User: The target is a SnoaL-like domain-containing protein, and the binder is a nanobody, each numbered straight along its chain.
Target sequence: MSNNLDIIRSLYKAFAIGDIPAVLAVFSPDMHWTEAEGGPYGGVFIGPDAVLENVFMKLCGEWNGFAAVPREFVADGSTVVALGEYSGSYKATGKSFKAPFAHVWKFEDGKVVSFHQYTDTVVHQRPLQA
Starting binder sequence: QVQLVESGGGLVQPRGSLRLSCAASGFTLSISLMSWYRQAPGKEREMVSTIYSKGDITNYSDSVKGRFTISRDNAKNTVYLHMNSLKPEDTAVYYCNAYVGQRSPWGQGTQVTVSS

Here is the predicted structure of the unmutated complex.
Amino acid sequence: MSNNLDIIRSLYKAFAIGDIPAVLAVFSPDMHWTEAEGGPYGGVFIGPDAVLENVFMKLCGEWNGFAAVPREFVADGSTVVALGEYSGSYKATGKSFKAPFAHVWKFEDGKVVSFHQYTDTVVHQRPLQA
Amino acid sequence: QVQLVESGGGLVQPRGSLRLSCAASGFTLSISLMSWYRQAPGKEREMVSTIYSKGDITNYSDSVKGRFTISRDNAKNTVYLHMNSLKPEDTAVYYCNAYVGQRSPWGQGTQVTVSS
């Protein structure tokens, strides 16, 4: 069992309870975080501060009950893939969604150096419509 | 060299109220995330509440939602935890934590004791 898989399992537990400092602590300073292009927050964000401001705080601020729940993990070397389901309600419209995700985490020396989100961007975007 | 100083702990009756303060200094970065954690005897430290630096985004653990309120005074770089409807289960050492870039310093903690 790789140390990287244990880190990722703990990361999702921390995210679920809102322990954002614990999540950020495992990121390398220059890590690349990719949100799926067609999704609400599409783009590449460099480093923990950019991820906090452009992803985590937006999720917390704009959604009720936003959750990313992993159901299966595949780990090989420096790569961990988490497969799971998003859910939440968009505050501005009250509309809910559920979408499958695959998150690809890559590691160097026990730190996350990249994250890539794969998800159904149409489904994730749908609640934003008035 | 971020420093955190907690204050405001003490002994309080059940259903009473307290306000904790956490003064932070030594910022060199524009973005911070400030949090309260607590640790009861024999238990792991747990997150209580978190606030983003501008004070418009907050998060609470399920055990304190509706009873505790976190706030921030940006001019004083101080975070407050207003605790209402206190229960014996809230007895713990309360710590503040600041995430400032890649640094996450902890305070020394302040004891809150809710009499039974």
Both the structures and the binding changes here come from a structure prediction model's own confidence in the interface; nothing is measured in a lab. The first step makes two changes in CDR1, the first binding loop: I31W and L33Y. The binder's I31 has no steady contact, while L33 packs against the target's I20, P21 and L52. Is it true that I31W + L33Y would leave binding to the target unaffected?

Reply: No, predicted binding drops sharply, so the parent sequence stays as it is. The model no longer settles on a clear placement, so no new contacts can be read. One possible reason is that tyrosine adds bulk and a polar group where leucine sits among greasy residues, but the two changes can't be separated.

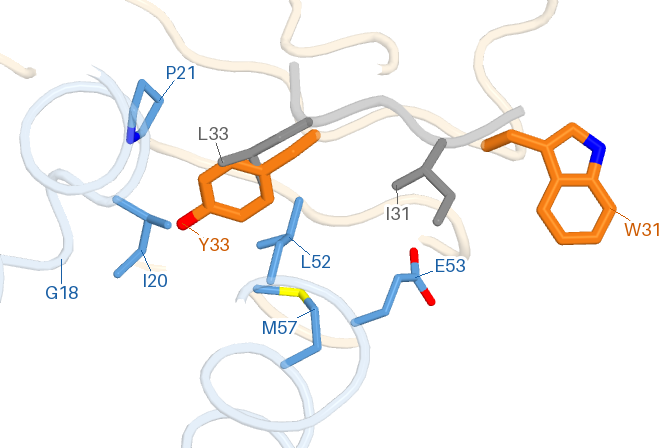
Close-up of I31W + L33Y, old side chains gray and new ones orange, with the target's I20, P21 and L52 among the residues in blue. These views use one predicted model apiece and draw its polar contacts as dashes; the text follows the consensus of the predictions, so the two can differ.

User: The next step is L29S, also in CDR1. The binder's L29 has no steady contact with the target. Does L29S hurt the binder's binding?

Reply: No, it is predicted to help, and S29 joins the parent sequence. S29 doesn't touch the target either. Elsewhere, the binder's Y52 now also packs on the target's C60, and Q102 hydrogen-bonds to the backbone of P29. How a change at position 29 leads to those gains isn't clear from the contacts.

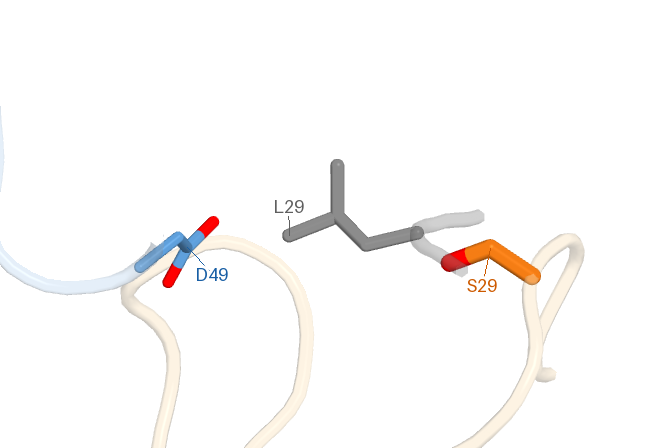
Close-up of L29S, with the target's D49 drawn.

User: Now Y52K, in CDR2. The binder's Y52 packs on the target's L52, M57 and C60. Could Y52K give the binder a tighter hold on the target?

Reply: No, a much looser hold is predicted, and Y52 stays. The placement becomes uncertain, so K52's contacts can't be read. A plausible reason is that lysine gives up the aromatic ring that covers those three residues.

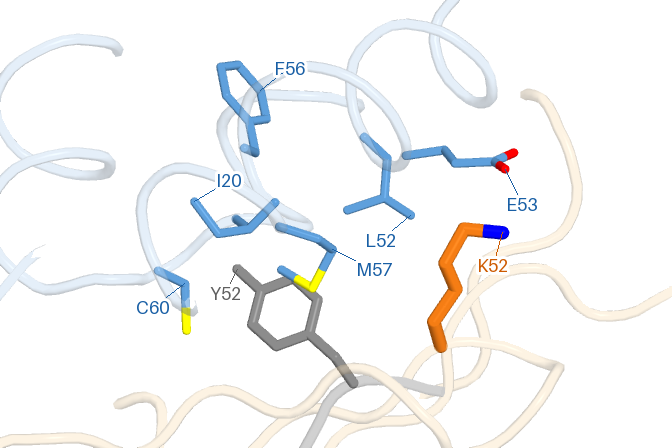
Close-up of Y52K, with the target's L52, E53, M57 and C60 among the residues drawn.

User: This step combines Y52W and I57L in CDR2 with N97V in CDR3. Y52 has the contacts just described, the binder's I57 packs on the target's M57, C60 and G61, and N97 only grazes P21. What happens to binding of the target when the binder carries Y52W + I57L + N97V?

Reply: Binding probably deteriorates, by the model's estimate, and the parent sequence is kept. W52 actually reaches more of the target, adding I20 and F56. But L57 loses the target's M57, and V97 has no steady contact. Those small losses don't clearly explain the result, and no single change can be blamed. Wider contact alone evidently isn't enough.

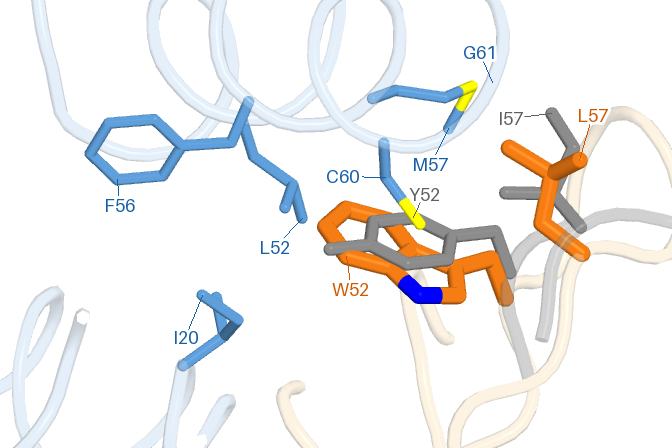
Close-up of Y52W and I57L, with the target's I20, L52, F56, M57, C60 and G61 drawn.

User: Y52K returns, this time with T58V, also in CDR2. The binder's T58 only brushes the target's C60. Tell me what Y52K + T58V does to affinity for the target.

Reply: It raises the predicted affinity, and both changes are carried forward. The binder shifts on the target. K52 now forms a salt bridge with the target's E53 and packs on M57, which V58 also covers. T50 gains P21, and Y99 hydrogen-bonds to the backbone of L24, while I57 gives up C60 and G61. Opposite charges probably help at position 52, but Y52K alone fared badly, so its benefit seems to depend on its partner. T58V alone is untested.

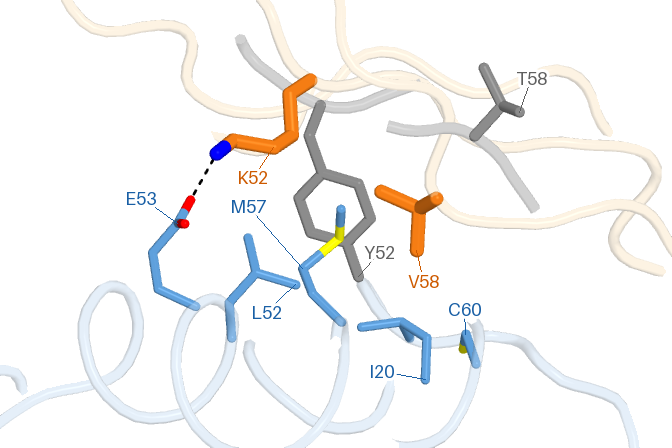
Close-up of Y52K + T58V, the old binder laid onto the new pose, with the target's I20, L52, E53, M57 and C60 drawn.

User: Next come I57E and V58L in CDR2. The binder's I57 now barely meets the target's M57, and V58 packs on that same methionine. Is it true that I57E + V58L would leave binding to the target unaffected?

Reply: No, predicted binding drops heavily, and neither change is kept. E57 has no steady contact, and L58 trades the target's M57 for I20 and C60. S32 gains a hydrogen bond to D49 and Q102 packs on P29, yet neither rescues the design. A charged glutamate is probably a poor neighbor for greasy M57, though L58 may share the blame.

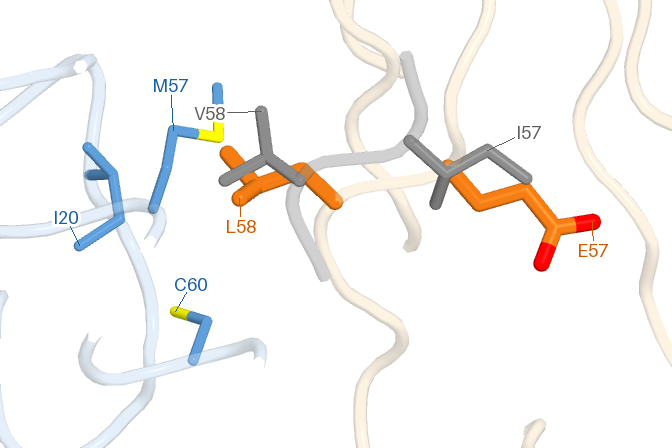
Close-up of I57E + V58L, with the target's I20, M57 and C60 drawn.

User: This step is S35P in CDR1 with K52P and V58F in CDR2. The binder's S35 lightly touches the target's P21, K52 pairs with E53 and packs on M57, and V58 packs on M57. Does S35P + K52P + V58F hurt the binder's binding?

Reply: Yes, severely, according to the prediction, so the parent sequence stands. F58 spreads over the target's I20, L52, F56, M57 and C60, and P35 packs on P21. However, P52 can't carry the charge that pairs with E53, and the hydrogen bonds from N59 to the backbone of G18 and from Y99 to that of L24 disappear. Losing those polar links may outweigh the added greasy contact.

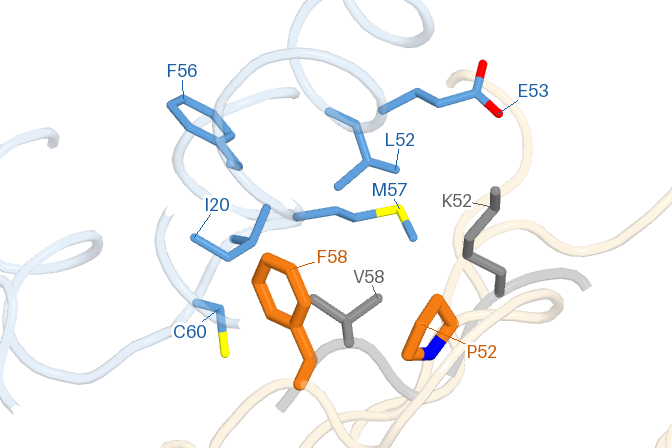
Close-up of K52P and V58F, with the target's I20, L52, E53, F56, M57 and C60 drawn.

User: Now S35Y in CDR1 and V58T in CDR2. S35 still lies lightly against the target's P21, and V58 packs on M57. Could S35Y + V58T give the binder a tighter hold on the target?

Reply: No, a far looser hold is predicted, and both changes are dropped. No reliable placement emerges, so the new contacts are unknown. Tyrosine may be too bulky for serine's place, and threonine is more polar than valine beside M57; the step can't say which matters more.

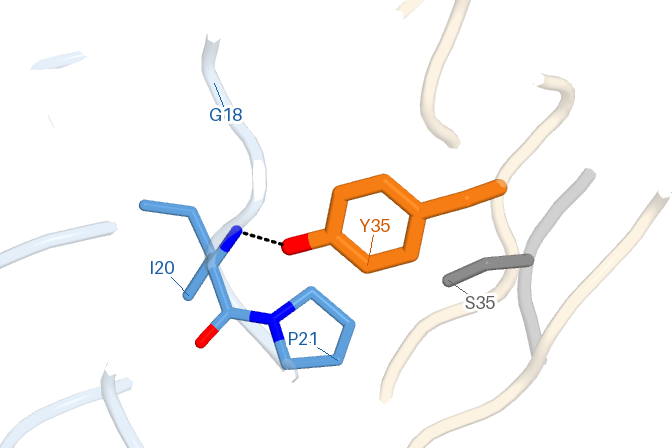
Close-up of S35Y, with the target's G18, I20 and P21 drawn.

User: K52L comes by itself. The binder's K52 holds the salt bridge to the target's E53 and packs on M57. What happens to binding of the target when the binder carries K52L?

Reply: Binding probably deteriorates badly, the model suggests, and K52 stays. L52 packs on the target's M57 and C60, but the binder shifts, and T50 loses P21 while N59 loses its bond to the backbone of G18. The likely reason is that leucine has no charge to offer E53.

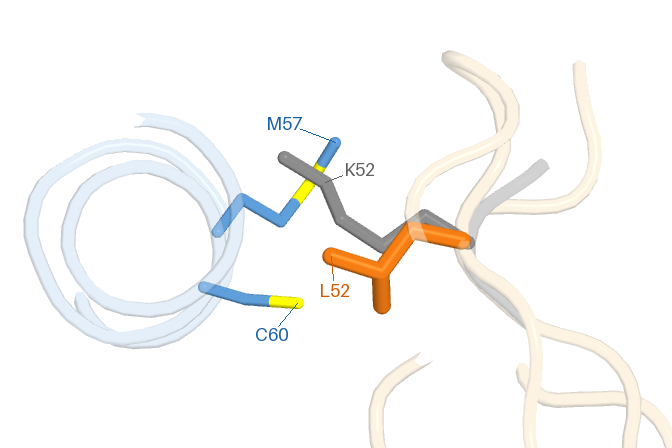
Close-up of K52L, the old binder laid onto the new pose, with the target's M57 and C60 drawn.

User: The next three are S35M in CDR1 plus T50Y and V58W in CDR2. S35 touches the target's P21 lightly, T50 packs on P21, and V58 packs on M57. Tell me what S35M + T50Y + V58W does to affinity for the target.

Reply: It lowers the predicted affinity greatly, and the parent sequence remains. M35 packs on P21, but Y50 leaves it and just grazes I20, and W58 finds no steady contact. Larger side chains at 50 and 58 probably fit poorly, though their effects aren't separated.

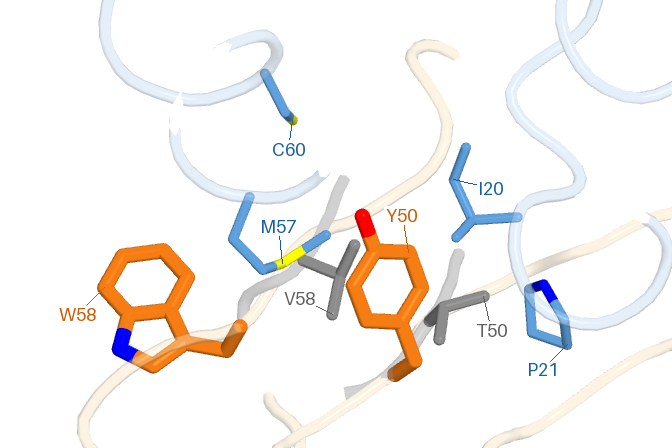
Close-up of T50Y and V58W, with the target's I20, P21, M57 and C60 drawn.

User: This step joins S35R in CDR1, K52R in CDR2 and R103F in CDR3. S35 and K52 have the contacts already given, and the binder's R103 packs on the target's A22. Is it true that S35R + K52R + R103F would leave binding to the target unaffected?

Reply: No, a large drop in binding is predicted, and none of the three is kept. The model can't place this version with confidence. K52R keeps the positive charge, so the trouble may lie in R35's bulk and charge or in the loss of R103, but that remains a guess.

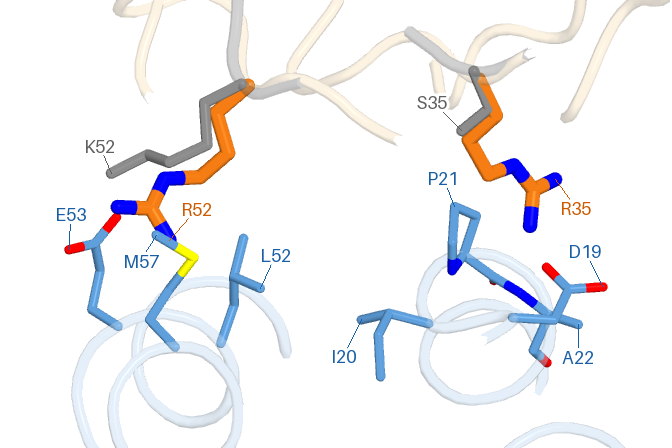
Close-up of S35R and K52R, the variant laid onto the earlier design's pose, with the target's P21, E53 and M57 among the residues drawn.

User: Now I57M and V58F, neighbors in CDR2. The binder's I57 barely meets the target's M57, and V58 packs on it. Does I57M + V58F hurt the binder's binding?

Reply: Yes, the predicted loss is large, and I57 and V58 stay. The pose is too uncertain to show new contacts. Both replacements are still greasy, so size or shape is a likelier culprit than polarity.

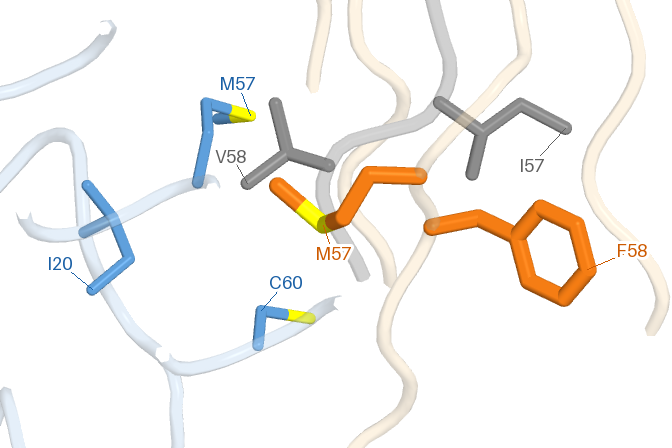
Close-up of I57M + V58F, with the target's I20, M57 and C60 drawn.

User: Next are L33G in CDR1, N59G in CDR2 and Y99F in CDR3. The binder's L33 packs on the target's P21 and L52, N59 hydrogen-bonds to the backbone of G18, and Y99 does so to that of L24 while packing on L24 and A25. Could L33G + N59G + Y99F give the binder a tighter hold on the target?

Reply: No, the modelled hold is much looser, and the parent sequence is unchanged. No dependable pose remains. Glycine has no side chain to replace what L33 and N59 provide, and phenylalanine lacks tyrosine's hydroxyl, so lost contacts are a reasonable explanation for the trio.

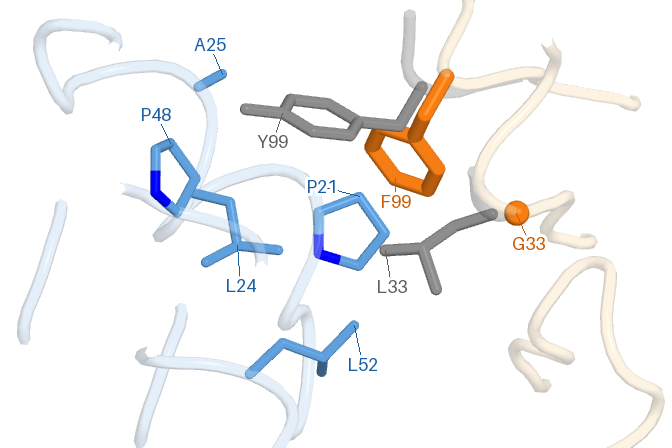
Close-up of L33G and Y99F, the variant laid onto the earlier design's pose, with the target's P21, L24, A25, P48 and L52 drawn.

User: This step is N59Y in CDR2 with R103L in CDR3. N59 bonds to the backbone of the target's G18, and R103 packs on A22. What happens to binding of the target when the binder carries N59Y + R103L?

Reply: Binding probably deteriorates strongly, and neither change is carried forward. The new contacts can't be read from so unsure a placement. Tyrosine is much larger than asparagine and may not fit near G18, but R103L could contribute too.

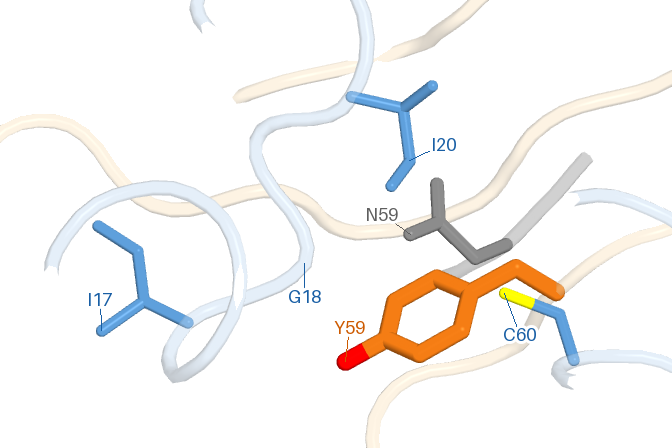
Close-up of N59Y, with the target's I17, G18, I20 and C60 drawn.

User: Now V58M and N59P, side by side in CDR2. V58 packs on the target's M57, and N59 keeps its bond to the backbone of G18. Tell me what V58M + N59P does to affinity for the target.

Reply: It cuts the predicted affinity heavily, so V58 and N59 remain. Again the pose is unreliable. Proline's side chain can't make asparagine's hydrogen bond, which is a likely part of the problem; V58M's share is unknown.

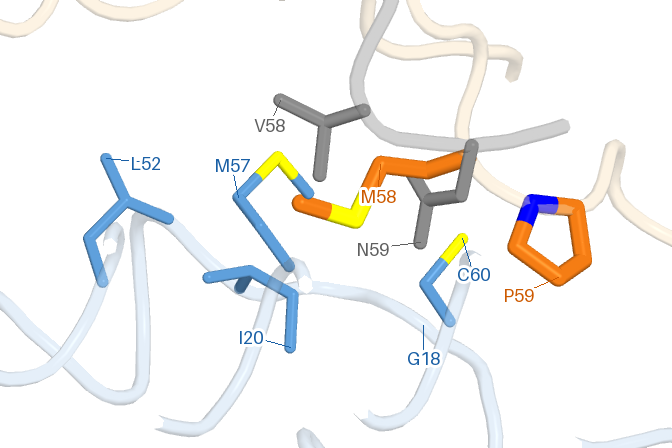
Close-up of V58M + N59P, with the target's G18, I20, L52, M57 and C60 drawn.

User: This step has M34I in CDR1, I57V in CDR2 and Y99R in CDR3. The binder's M34 has no steady contact, I57 barely meets the target's M57, and Y99 bonds to the backbone of L24 and packs on L24 and A25. Is it true that M34I + I57V + Y99R would leave binding to the target unaffected?

Reply: No, binding is predicted to rise, and all three changes are kept. R99 gives up Y99's contacts for a salt bridge with the target's D49. I34 still has no steady contact, and V57 still barely meets M57. Q102 packs on P29, while L33 loses P21. The new pairing of opposite charges is the likeliest reason, though the three changes aren't tested apart.

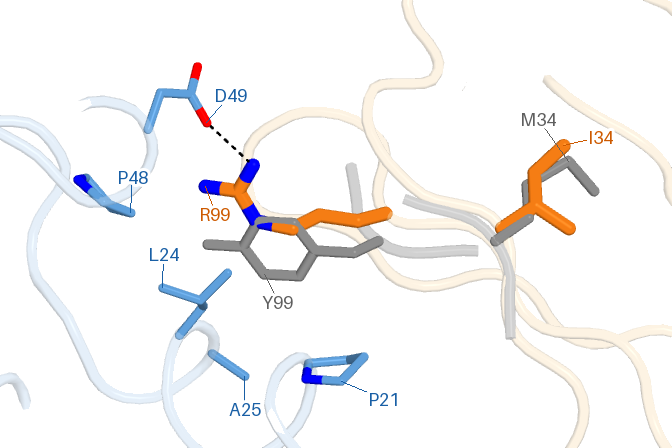
Close-up of M34I and Y99R, with the target's P21, L24, A25, P48 and D49 drawn.

User: Which sequence is best overall, then?

Reply: The one from that last step, carrying L29S, M34I, Y52K, I57V, T58V and Y99R. It is predicted to bind far better than the start.
Best binder sequence: QVQLVESGGGLVQPRGSLRLSCAASGFTSSISLISWYRQAPGKEREMVSTIKSKGDVVNYSDSVKGRFTISRDNAKNTVYLHMNSLKPEDTAVYYCNARVGQRSPWGQGTQVTVSS

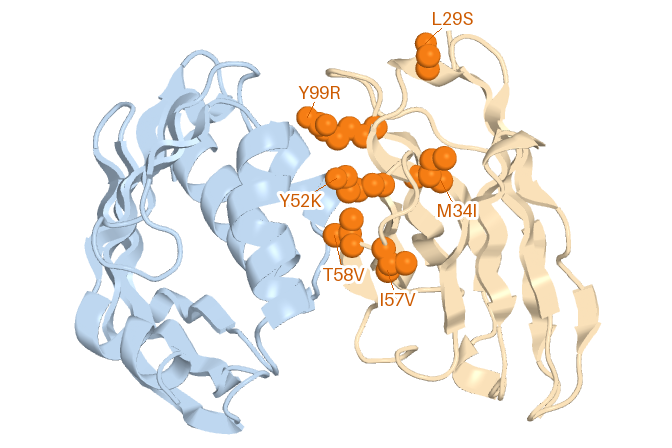
The whole final complex, target pale blue and binder pale orange, with the side chains that differ from the start as orange spheres.

User: What does this target want from a binder?

Reply: The predictions favor a mix of greasy contact and well-placed charge. At position 52, lysine pairs with the target's E53 and packs on M57; it works alongside V58, and leucine in its place loses heavily. At 99, arginine facing D49 looks favorable, though it arrives with two other changes.

Position 58 seems to want a compact, greasy valine, against M57 and I20: every step that replaces it fares far worse, always with other changes present. Position 33 suits leucine against L52, and N59 is worth keeping for its bond to the backbone of G18. T50 beside P21, and Y37 and M47 in the framework, which meet D19 and G18, complete the core of the interface.

What to avoid, with the same doubt about combined changes: replacing the small S35, putting an acid at 57, and swapping R103 for a greasy residue. Nor should contact be chased for its own sake, since broad aromatic side chains at 52 and 58 touch more of the target in some models and still score as weaker predicted binders.